# Substitutions in a helical minibinder against a DUF5655 domain-containing protein

The surface this binder covers is formed by β-strands and neighbouring loops of a DUF5655 domain-containing protein from Actinomycetes. It is rich in arginine and lysine, interspersed with aromatic and small nonpolar side chains. The binder is a helical protein of 72 residues.

Target sequence: MSAILDGMPTRWTCPRCDREFARAGQGHTCVPGCTVEETFAGKAPWQRSVYDAVLEHLRTLGDVHEDAVKVGVFLKRDRKLAELRPRSRDVLVYLWLPSPVETARIAPASWASGPRVGHKLSLRAVSDVDDEVRGWLTAAFAVS

Starting binder sequence: DELDDDEFDEIEDKVYKYFSKIYKLLKGDNTKGVLIVIKKLLKFLYSKNHYEPMYQFDDPMDDLIELLKEKQ

Predicted structure:
Amino acid sequence: MSAILDGMPTRWTCPRCDREFARAGQGHTCVPGCTVEETFAGKAPWQRSVYDAVLEHLRTLGDVHEDAVKVGVFLKRDRKLAELRPRSRDVLVYLWLPSPVETARIAPASWASGPRVGHKLSLRAVSDVDDEVRGWLTAAFAVS
Amino acid sequence: DELDDDEFDEIEDKVYKYFSKIYKLLKGDNTKGVLIVIKKLLKFLYSKNHYEPMYQFDDPMDDLIELLKEKQ
């Protein structure tokens, strides 16, 4: 099997939840994983298209682990760089950026602090995954 | 199941705030404060029907565990 990630550390699979983490024995809440298909089951097709557009951009930058659970998908390198949740009216995105950014579209989360700052962003159509959002995804990727 | 998006957001924001408070209190060696916030977090989660605490707390949990290792 040639699925070994070239140039990346071997990830650890938790024997209890089957989710993968960057470090052996890495602390986590140990909730069950699932497939990305399962996360988006019953969601609108445009929401999956938003997810796919986000992944398309990130894959031009490098490898990203898709850590799916029922309500959403964590996008991870050594640490989580983004979290996507298909909701009734949007796809909610959390992004971890190197500094706080506040515009009409994105703002630091109320709990954000430290060198990587968590931000919230609401995407309501595939066209919302534009150059501005791709720029933020690139910044999140760079610091993960 | 029955949580709307706004209610879900409020719960998650509050849980993240609890973890952030716990981390800061532990870093400052305020163990009584840590216990108080943990009890508040548990009471809050118990009061939330149909909310299951899933995956969203991995990074905060890892941060707490690493901080505890530093204090050993």
């Amino acid at each position: 099997m040639s699925a070994i990630l070239d140039g990346m550390p071997t990830r650890w699979t938790c024997p209890r939840c089957d989710r993968e983490f960057a470090r052996a024995g890495q602390g986590h809440t140990c909730v069950p994983g699932c497939t990305v298909e399962e996360t988006f089951a019953g969601k609108a097709p445009w929401q999956r298209s938003v997810y796919d557009a986000v992944l398309e951009h990130l894959r031009t930058l490098g490898d990203v682990h898709e850590d799916a659970v029922k309500v959403g998908v964590f996008l991870k390198r050594d640490r989580k760089l983004a979290e996507l949740r298909p909701r009734s009216r949007d796809v909610l995105v959390y992004l971890w950026l190197p500094s706080p950014v506040e515009t009409a579209r994105i703002a630091p989360a109320s709990w954000a602090s430290g060198p990587r700052v968590g931000h919230k962003l609401s995407l309501r159509a595939v066209s919302d995954v534009d150059d501005e959002v791709r720029g933020w995804l690139t910044a999140a990727f760079a610091v993960s | 199941d029955e949580l709307d998006d706004d209610e879900f957001d409020e719960i998650e924001d509050k849980v993240y705030k609890y973890f952030s408070k716990i981390y800061k209190l532990l870093k400052g060696d305020n163990t009584k404060g840590v216990l108080i916030v943990i009890k508040k977090l548990l009471k809050f989660l118990y009061s939330k029907n149909h909310y299951e605490p899933m995956y969203q707390f991995d990074d905060p949990m890892d941060d707490l565990i690493e901080l505890l290792k530093e204090k050993q």

All structures and binding effects described here are computed, and none has been measured. Each mutant is built on the current lead, the best design so far, and compared with it. Substitutions always refer to the binder.

## 1. D5E

In the starting design, Asp5 of helix 1 rests against the target's Arg87 and hydrogen-bonds to the side chain and backbone of Ser88, close to the like-charged Asp90. D5E lengthens it by a methylene group.

The substitution is predicted to be deleterious and is dropped. The mutant cannot be placed reliably on the target. Since the charge is unchanged, reach may be the issue: a longer side chain could carry the carboxylate past Ser88 or toward Asp90.

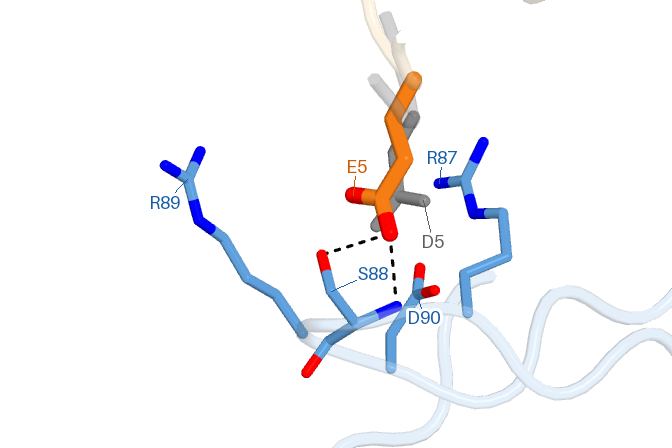
D5E, with the old side chain in gray, the new one in orange, and target residues Arg87, Ser88, Arg89 and Asp90 in blue. Only one of the repeated predictions is pictured each time, with dashes for its possible hydrogen bonds; the text follows the consensus of the predictions, so the two can differ.

## 2. D58Y

D58Y puts a large aromatic residue in helix 4, replacing an aspartate that has no persistent target contact in the starting design.

The predicted effect is negative, and the lead is unchanged. No dependable binding mode emerges. The starting contacts do not explain why this position matters.

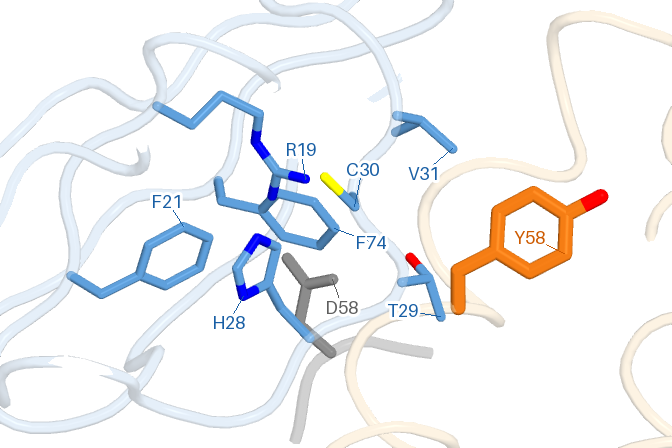
D58Y laid onto the earlier design's pose, with target residues including Arg19, His28 and Thr29.

## 3. F8D and D58L

F8D replaces a helix 1 ring that lies against the target's Arg85 with a short acid. D58L makes the apparently unengaged Asp58 hydrophobic.

The pair is expected to hurt binding and is discarded. The geometry of the complex becomes uncertain. Losing the ring or losing the charge at position 58 could each be responsible, and this mutant cannot separate them.

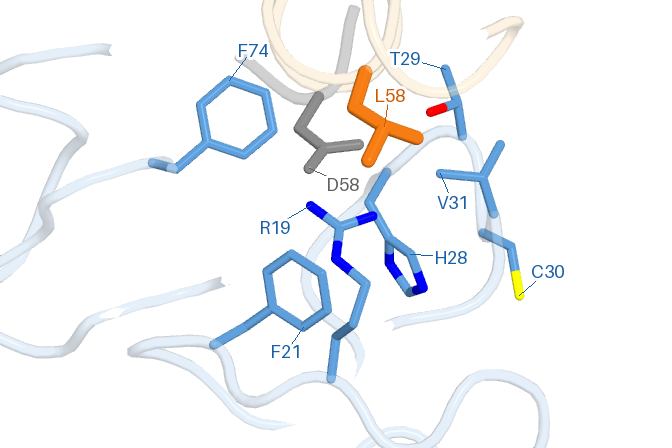
D58L laid onto the earlier design's pose, with target residues including Arg19, Phe21, His28 and Thr29.

## 4. E12Y and D62Y

Binder Glu12, in helix 1, forms a salt bridge with the target's Arg85, and binder Asp62, in helix 4, forms one with Arg23. Both become tyrosine.

This mutant is predicted to diminish binding, so the starting design stays. Its placement on the target is unresolved. Tyrosine can stack on arginine but offers no opposing charge, so the loss of either salt bridge, or both, is a plausible cause.

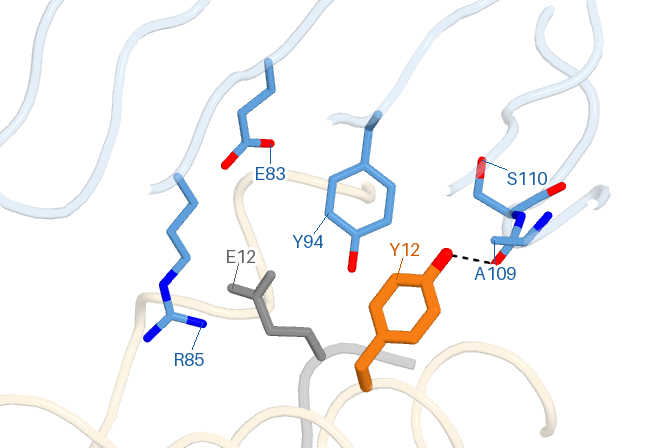
E12Y, with target residues including Glu83, Arg85 and Tyr94.

## 5. F8H and Q56Y

F8H puts a smaller, more polar ring where Phe8 meets the target's Arg85. Q56Y alters a binder loop residue that only grazes the target's Phe74, Lys80 and Glu83.

Together they are predicted to be neutral, and neither is kept. His8 has no lasting contact, whereas Tyr56 settles against the target's Val71 and Phe74, and binder Asp59 gains a salt bridge with Lys80. Gains around the loop may offset a loss in helix 1, or both effects may be small.

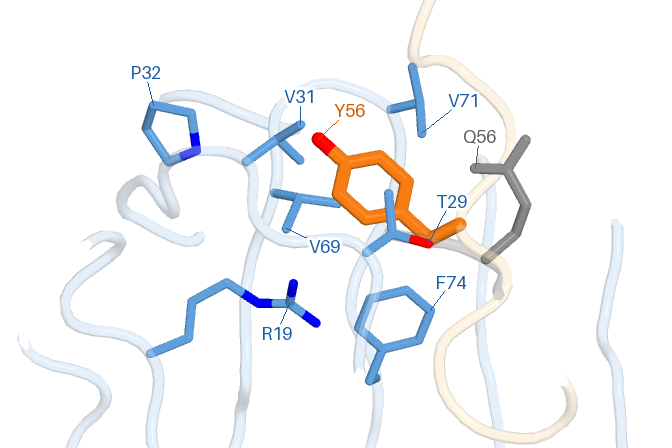
Q56Y, with target residues including Val69, Val71 and Phe74.

## 6. D5E and I65D

D5E again lengthens the aspartate that contacts the target's Arg87 and Ser88. It is joined by I65D, at a helix 4 position with no regular target contact.

The predicted effect is negative, and both are set aside. The model gives no trustworthy arrangement of the two chains. D5E alone behaves similarly, so Asp65 evidently fails to rescue it, but its own effect is unknown.

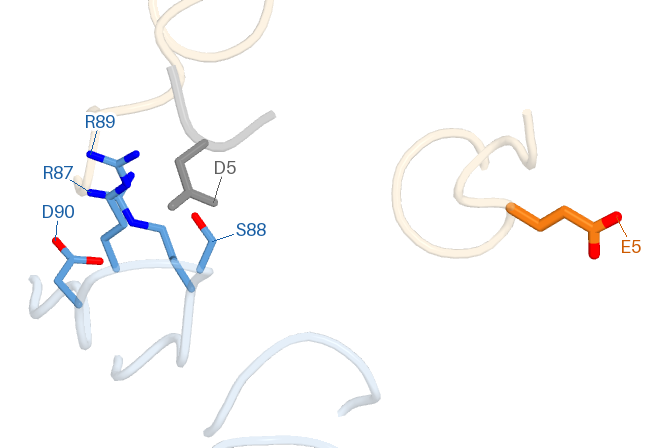
D5E laid onto the earlier design's pose, with target residues Arg87, Ser88, Arg89 and Asp90.

## 7. Y55F

Tyr55, in helix 3, brushes the target's Thr29, Phe74 and Glu83. Y55F removes its hydroxyl group.

Predicted binding is essentially unchanged, and tyrosine is retained. The binder shifts, leaving Phe55 in marginal contact with the target's Thr29 and Arg85. Binder Asp5 gains a salt bridge with Arg87, while Glu12 meets Tyr94 and takes over from binder Asp13 as the partner of Lys120. The hydroxyl appears dispensable at this stage.

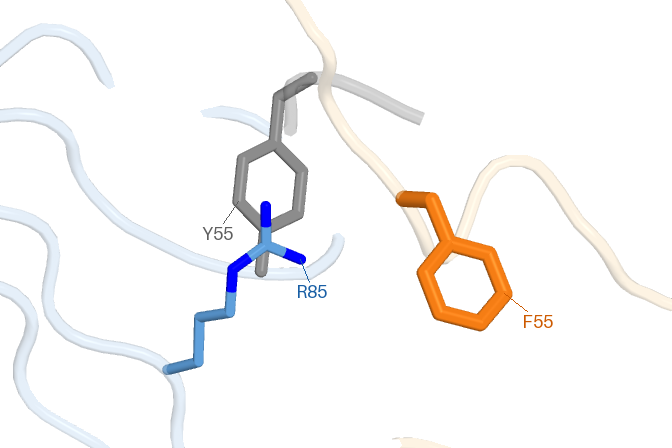
Y55F, with the old binder laid onto the new pose and target residue Arg85 drawn.

## 8. D59G

D59G removes the side chain of a helix 4 aspartate that lightly touches the target's Arg79 and Arg116.

The substitution is predicted to be neutral and is not adopted. In a shifted pose, Gly59 skims the target's Lys80 and Trp96. Binder Glu12 gains contacts with Tyr94 and Lys120, and binder Tyr23 reaches Trp111. Asp59 probably contributes little in the starting design, or the new contacts compensate for it.

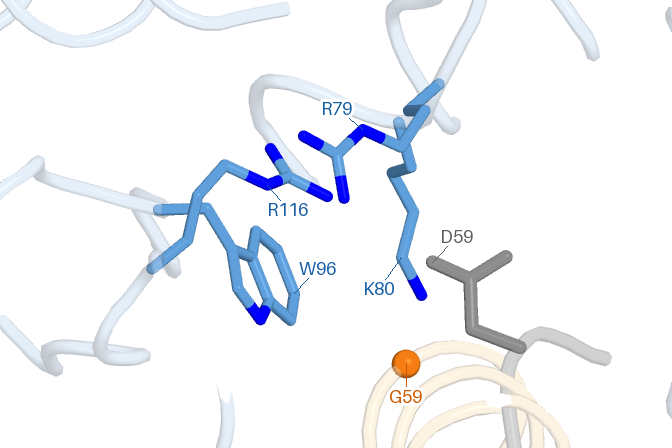
D59G, with target residues Arg79, Lys80, Trp96 and Arg116.

## 9. D13N

Asp13, in helix 1, makes a salt bridge with the target's Lys120. D13N keeps its size but removes its charge.

This change is predicted to be beneficial, and the mutant becomes the current lead. Asn13 holds no steady contact itself. The binder repositions, however, so that its Glu12 pairs with Lys120 and its Tyr55 lies against the target's Thr29 and Val31. Giving up a salt bridge may free the binder to fit better overall. The Glu12–Lys120 pair is unlikely to be the whole reason, since it also appears in the neutral mutants 7 and 8.

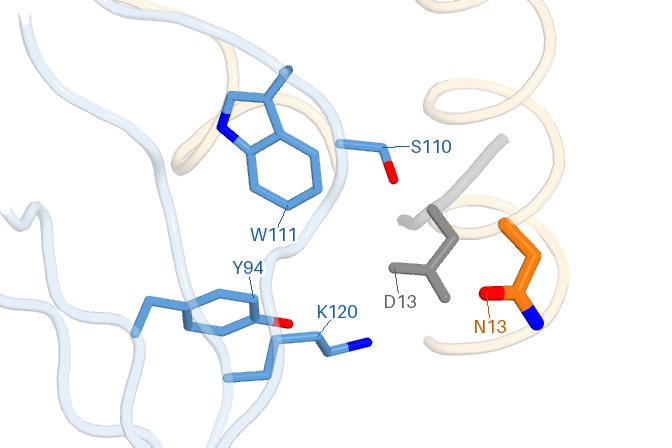
D13N, with target residues Tyr94, Ser110, Trp111 and Lys120.

## 10. E2A

Glu2, in the binder's N-terminal loop, has no sustained contact with the target in the current lead. E2A trims it to a methyl group.

No appreciable effect on binding is predicted, and the D13N lead stands. Ala2 is equally unengaged, consistent with a peripheral position.

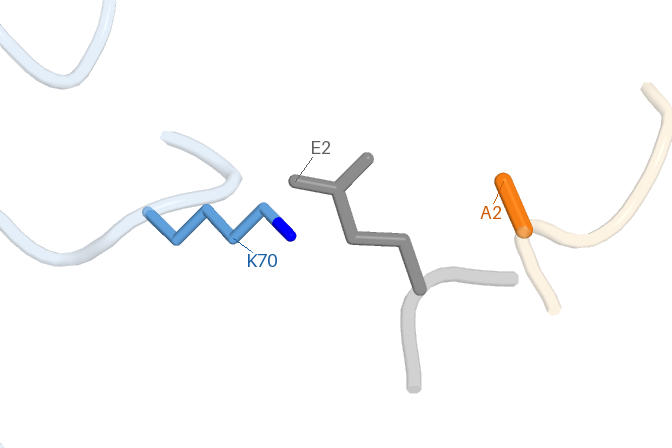
E2A, with target residue Lys70.

## 11. E12W

In the current lead, binder Glu12 leans on and hydrogen-bonds to the target's Tyr94 and forms a salt bridge with Lys120. E12W substitutes a bulky, uncharged indole.

Tryptophan is expected to hurt binding and is rejected. The binder no longer has a well-defined position. As with the tyrosine in mutant 4, an aromatic residue seems a poor replacement for a carboxylate that can pair with nearby basic groups, and here the substitution is tested alone.

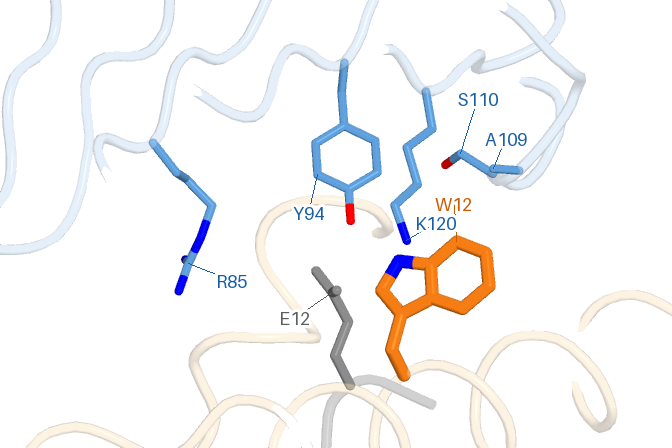
E12W, with target residues including Arg85, Tyr94 and Lys120.

## 12. D9E

Asp9, in helix 1, forms a salt bridge with the target's Arg87. D9E extends the side chain while preserving its charge.

The substitution is predicted to boost binding and joins D13N in the current lead. Glu9 pairs with both Arg87 and Lys120 of the target. In helix 3, binder Tyr51 gains contact with Val31, and the backbone of binder Met54 hydrogen-bonds to Thr29.

There are costs. Binder Glu12 loses Lys120 and approaches the target's like-charged Glu83, Asp5 loses its hydrogen bond to Ser88, and Tyr55 leaves Val71. The longer reach of Glu9 probably helps outweigh these, as may glutamate's greater helix propensity. The same exchange is predicted to be deleterious at position 5, so the best length depends on the site.

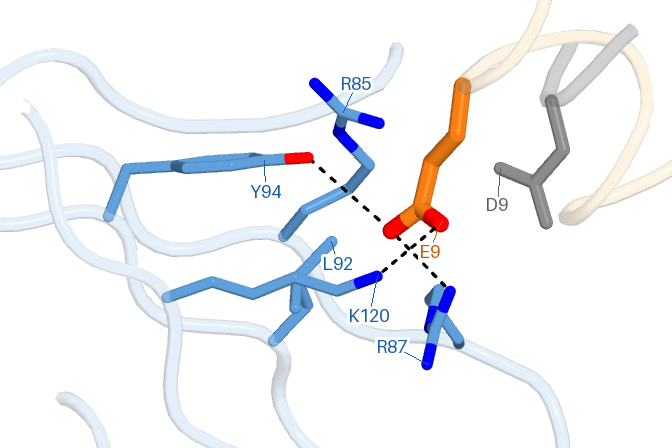
D9E, with target residues including Arg85, Arg87 and Lys120.

## 13. Q56D and P60E

Q56D shortens and charges the binder loop residue that now makes a backbone hydrogen bond with the target's Lys80. P60E replaces a helix 4 proline that has only a glancing contact with the target's Ser113.

The pair is predicted to be strongly deleterious, and the lead keeps Gln56 and Pro60. No credible docking geometry is obtained. An aspartate at position 56 might be repelled by the target's Glu83, which the starting glutamine grazes, but this mutant alone cannot assign the effect.

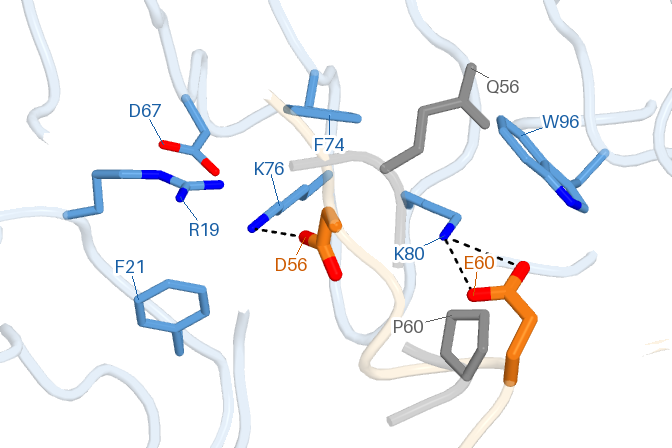
Q56D and P60E, with target residues including Asp67, Phe74, Lys80 and Trp96.

## 14. F8V

Binder Phe8 now sits against both Val71 and Arg85 of the target. F8V keeps the position hydrophobic but makes it smaller and β-branched.

The predicted effect is negative, so phenylalanine remains. Val8 makes no consistent contact, and the interface rearranges. Binder Glu52, Tyr55 and Asp58 gain contacts with the target's Arg85, Val71 and Thr29, respectively, while Tyr55 loses Arg19 and Gln56 loses its backbone bond to Lys80. Valine is probably too short to replace the ring. Histidine also loses contact here, although that mutant, which includes Q56Y, is predicted to be neutral.

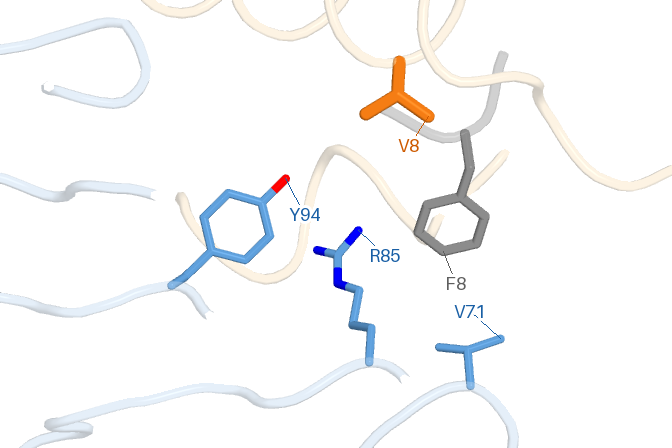
F8V, with target residues Val71, Arg85 and Tyr94.

## 15. Y16L and P60E

Y16L exchanges a helix 1 aromatic residue that rests on the target's Trp111 for an aliphatic one. P60E again replaces the proline that skims the target's Ser113.

The predicted effect is large and positive, and both substitutions enter the current lead. Leu16 fits against the target's Ser110 and Trp111, while Glu60 forms a salt bridge with Lys80 and lies against Ala112. Binder Asp59 also pairs with Lys80, Gln56 hydrogen-bonds to Ser110, and Glu52 contacts Val31. The Glu9–Lys120 and Tyr51–Val31 contacts are lost.

A more compact side chain beside Trp111 and added negative charge beside Lys80 may both help, but neither substitution is tested alone. The result does suggest that Q56D is the liability in mutant 13, although the backgrounds also differ at position 16.

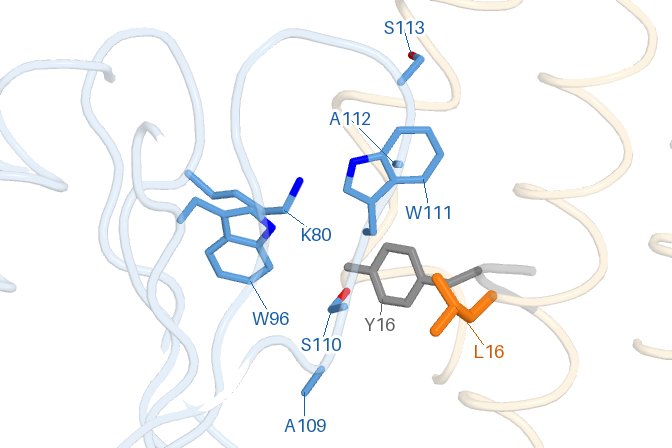
Y16L, with target residues including Lys80, Ser110, Trp111 and Ala112.

## 16. N13D and D58N

N13D restores the original charge at a binder position that lacks a steady target contact. D58N neutralizes an aspartate that is now closely engaged. It forms a salt bridge with the target's Arg19, rests on His28 and hydrogen-bonds to the side chain and backbone of Thr29, though it lies near the like-charged Asp67.

The combination is predicted to diminish binding sharply and is not kept. The complex cannot be modelled with confidence. Either change could contribute, since N13D reverses an earlier predicted gain and Asn58 cannot form the salt bridge. A need for charge at position 58 would also fit mutants 2 and 3.

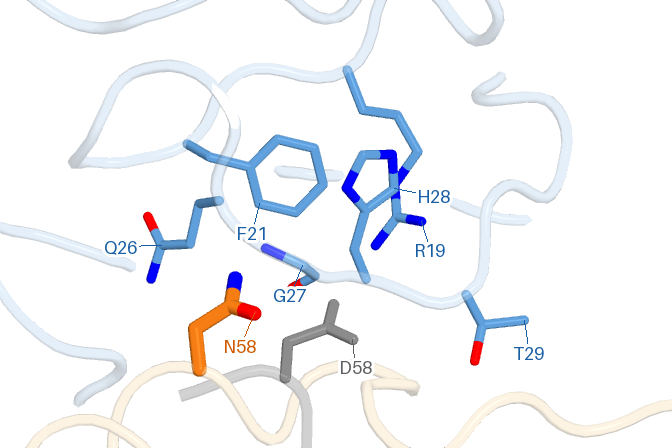
D58N, with target residues including Arg19, His28 and Thr29.

## Final design and the target's preferences

The best design is mutant 15, which carries D9E, D13N, Y16L and P60E. It is predicted to bind far better than the starting design, and its interface is modelled with confidence.

Final binder sequence: DELDDDEFEEIENKVLKYFSKIYKLLKGDNTKGVLIVIKKLLKFLYSKNHYEPMYQFDDEMDDLIELLKEKQ

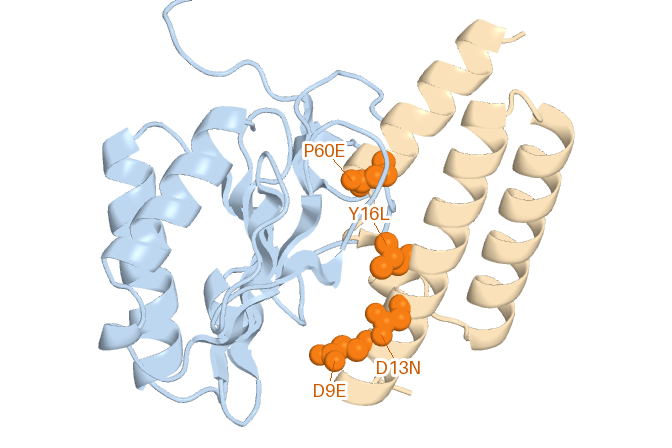
The whole final complex, with the target in pale blue, the binder in pale orange, and side chains that differ from the start as orange spheres.

The predictions favor acidic side chains placed to meet the target's basic residues. In helix 1, binder Glu9 pairs with Arg87 and Glu12 with Arg85. In helix 4, Asp58 pairs with Arg19, Asp59 and Glu60 with Lys80, Asp62 and Glu66 with Arg23, and Asp63 with Arg79. Several of these roles rest on modelled contacts alone.

Nonpolar and hydrogen-bonding groups complete the modelled interface. Binder Phe8 covers Val71, and Leu16, favored together with Glu60, lies on Ser110 and Trp111. The ring of Tyr55 sits among Arg19, Thr29, Val31, Val69 and Phe74, while the neutral Gln56 touches Phe74, Tyr94 and Trp96 and hydrogen-bonds to Lys80, Glu83 and Ser110.

The predictions argue against aromatic replacements for the acids at binder positions 12 and 58, valine at 8, glutamate at 5 and, less certainly, aspartate at 56. Even on this basic surface, negative charge is favored only where it fits, and position 13 is predicted to do better with asparagine than with aspartate.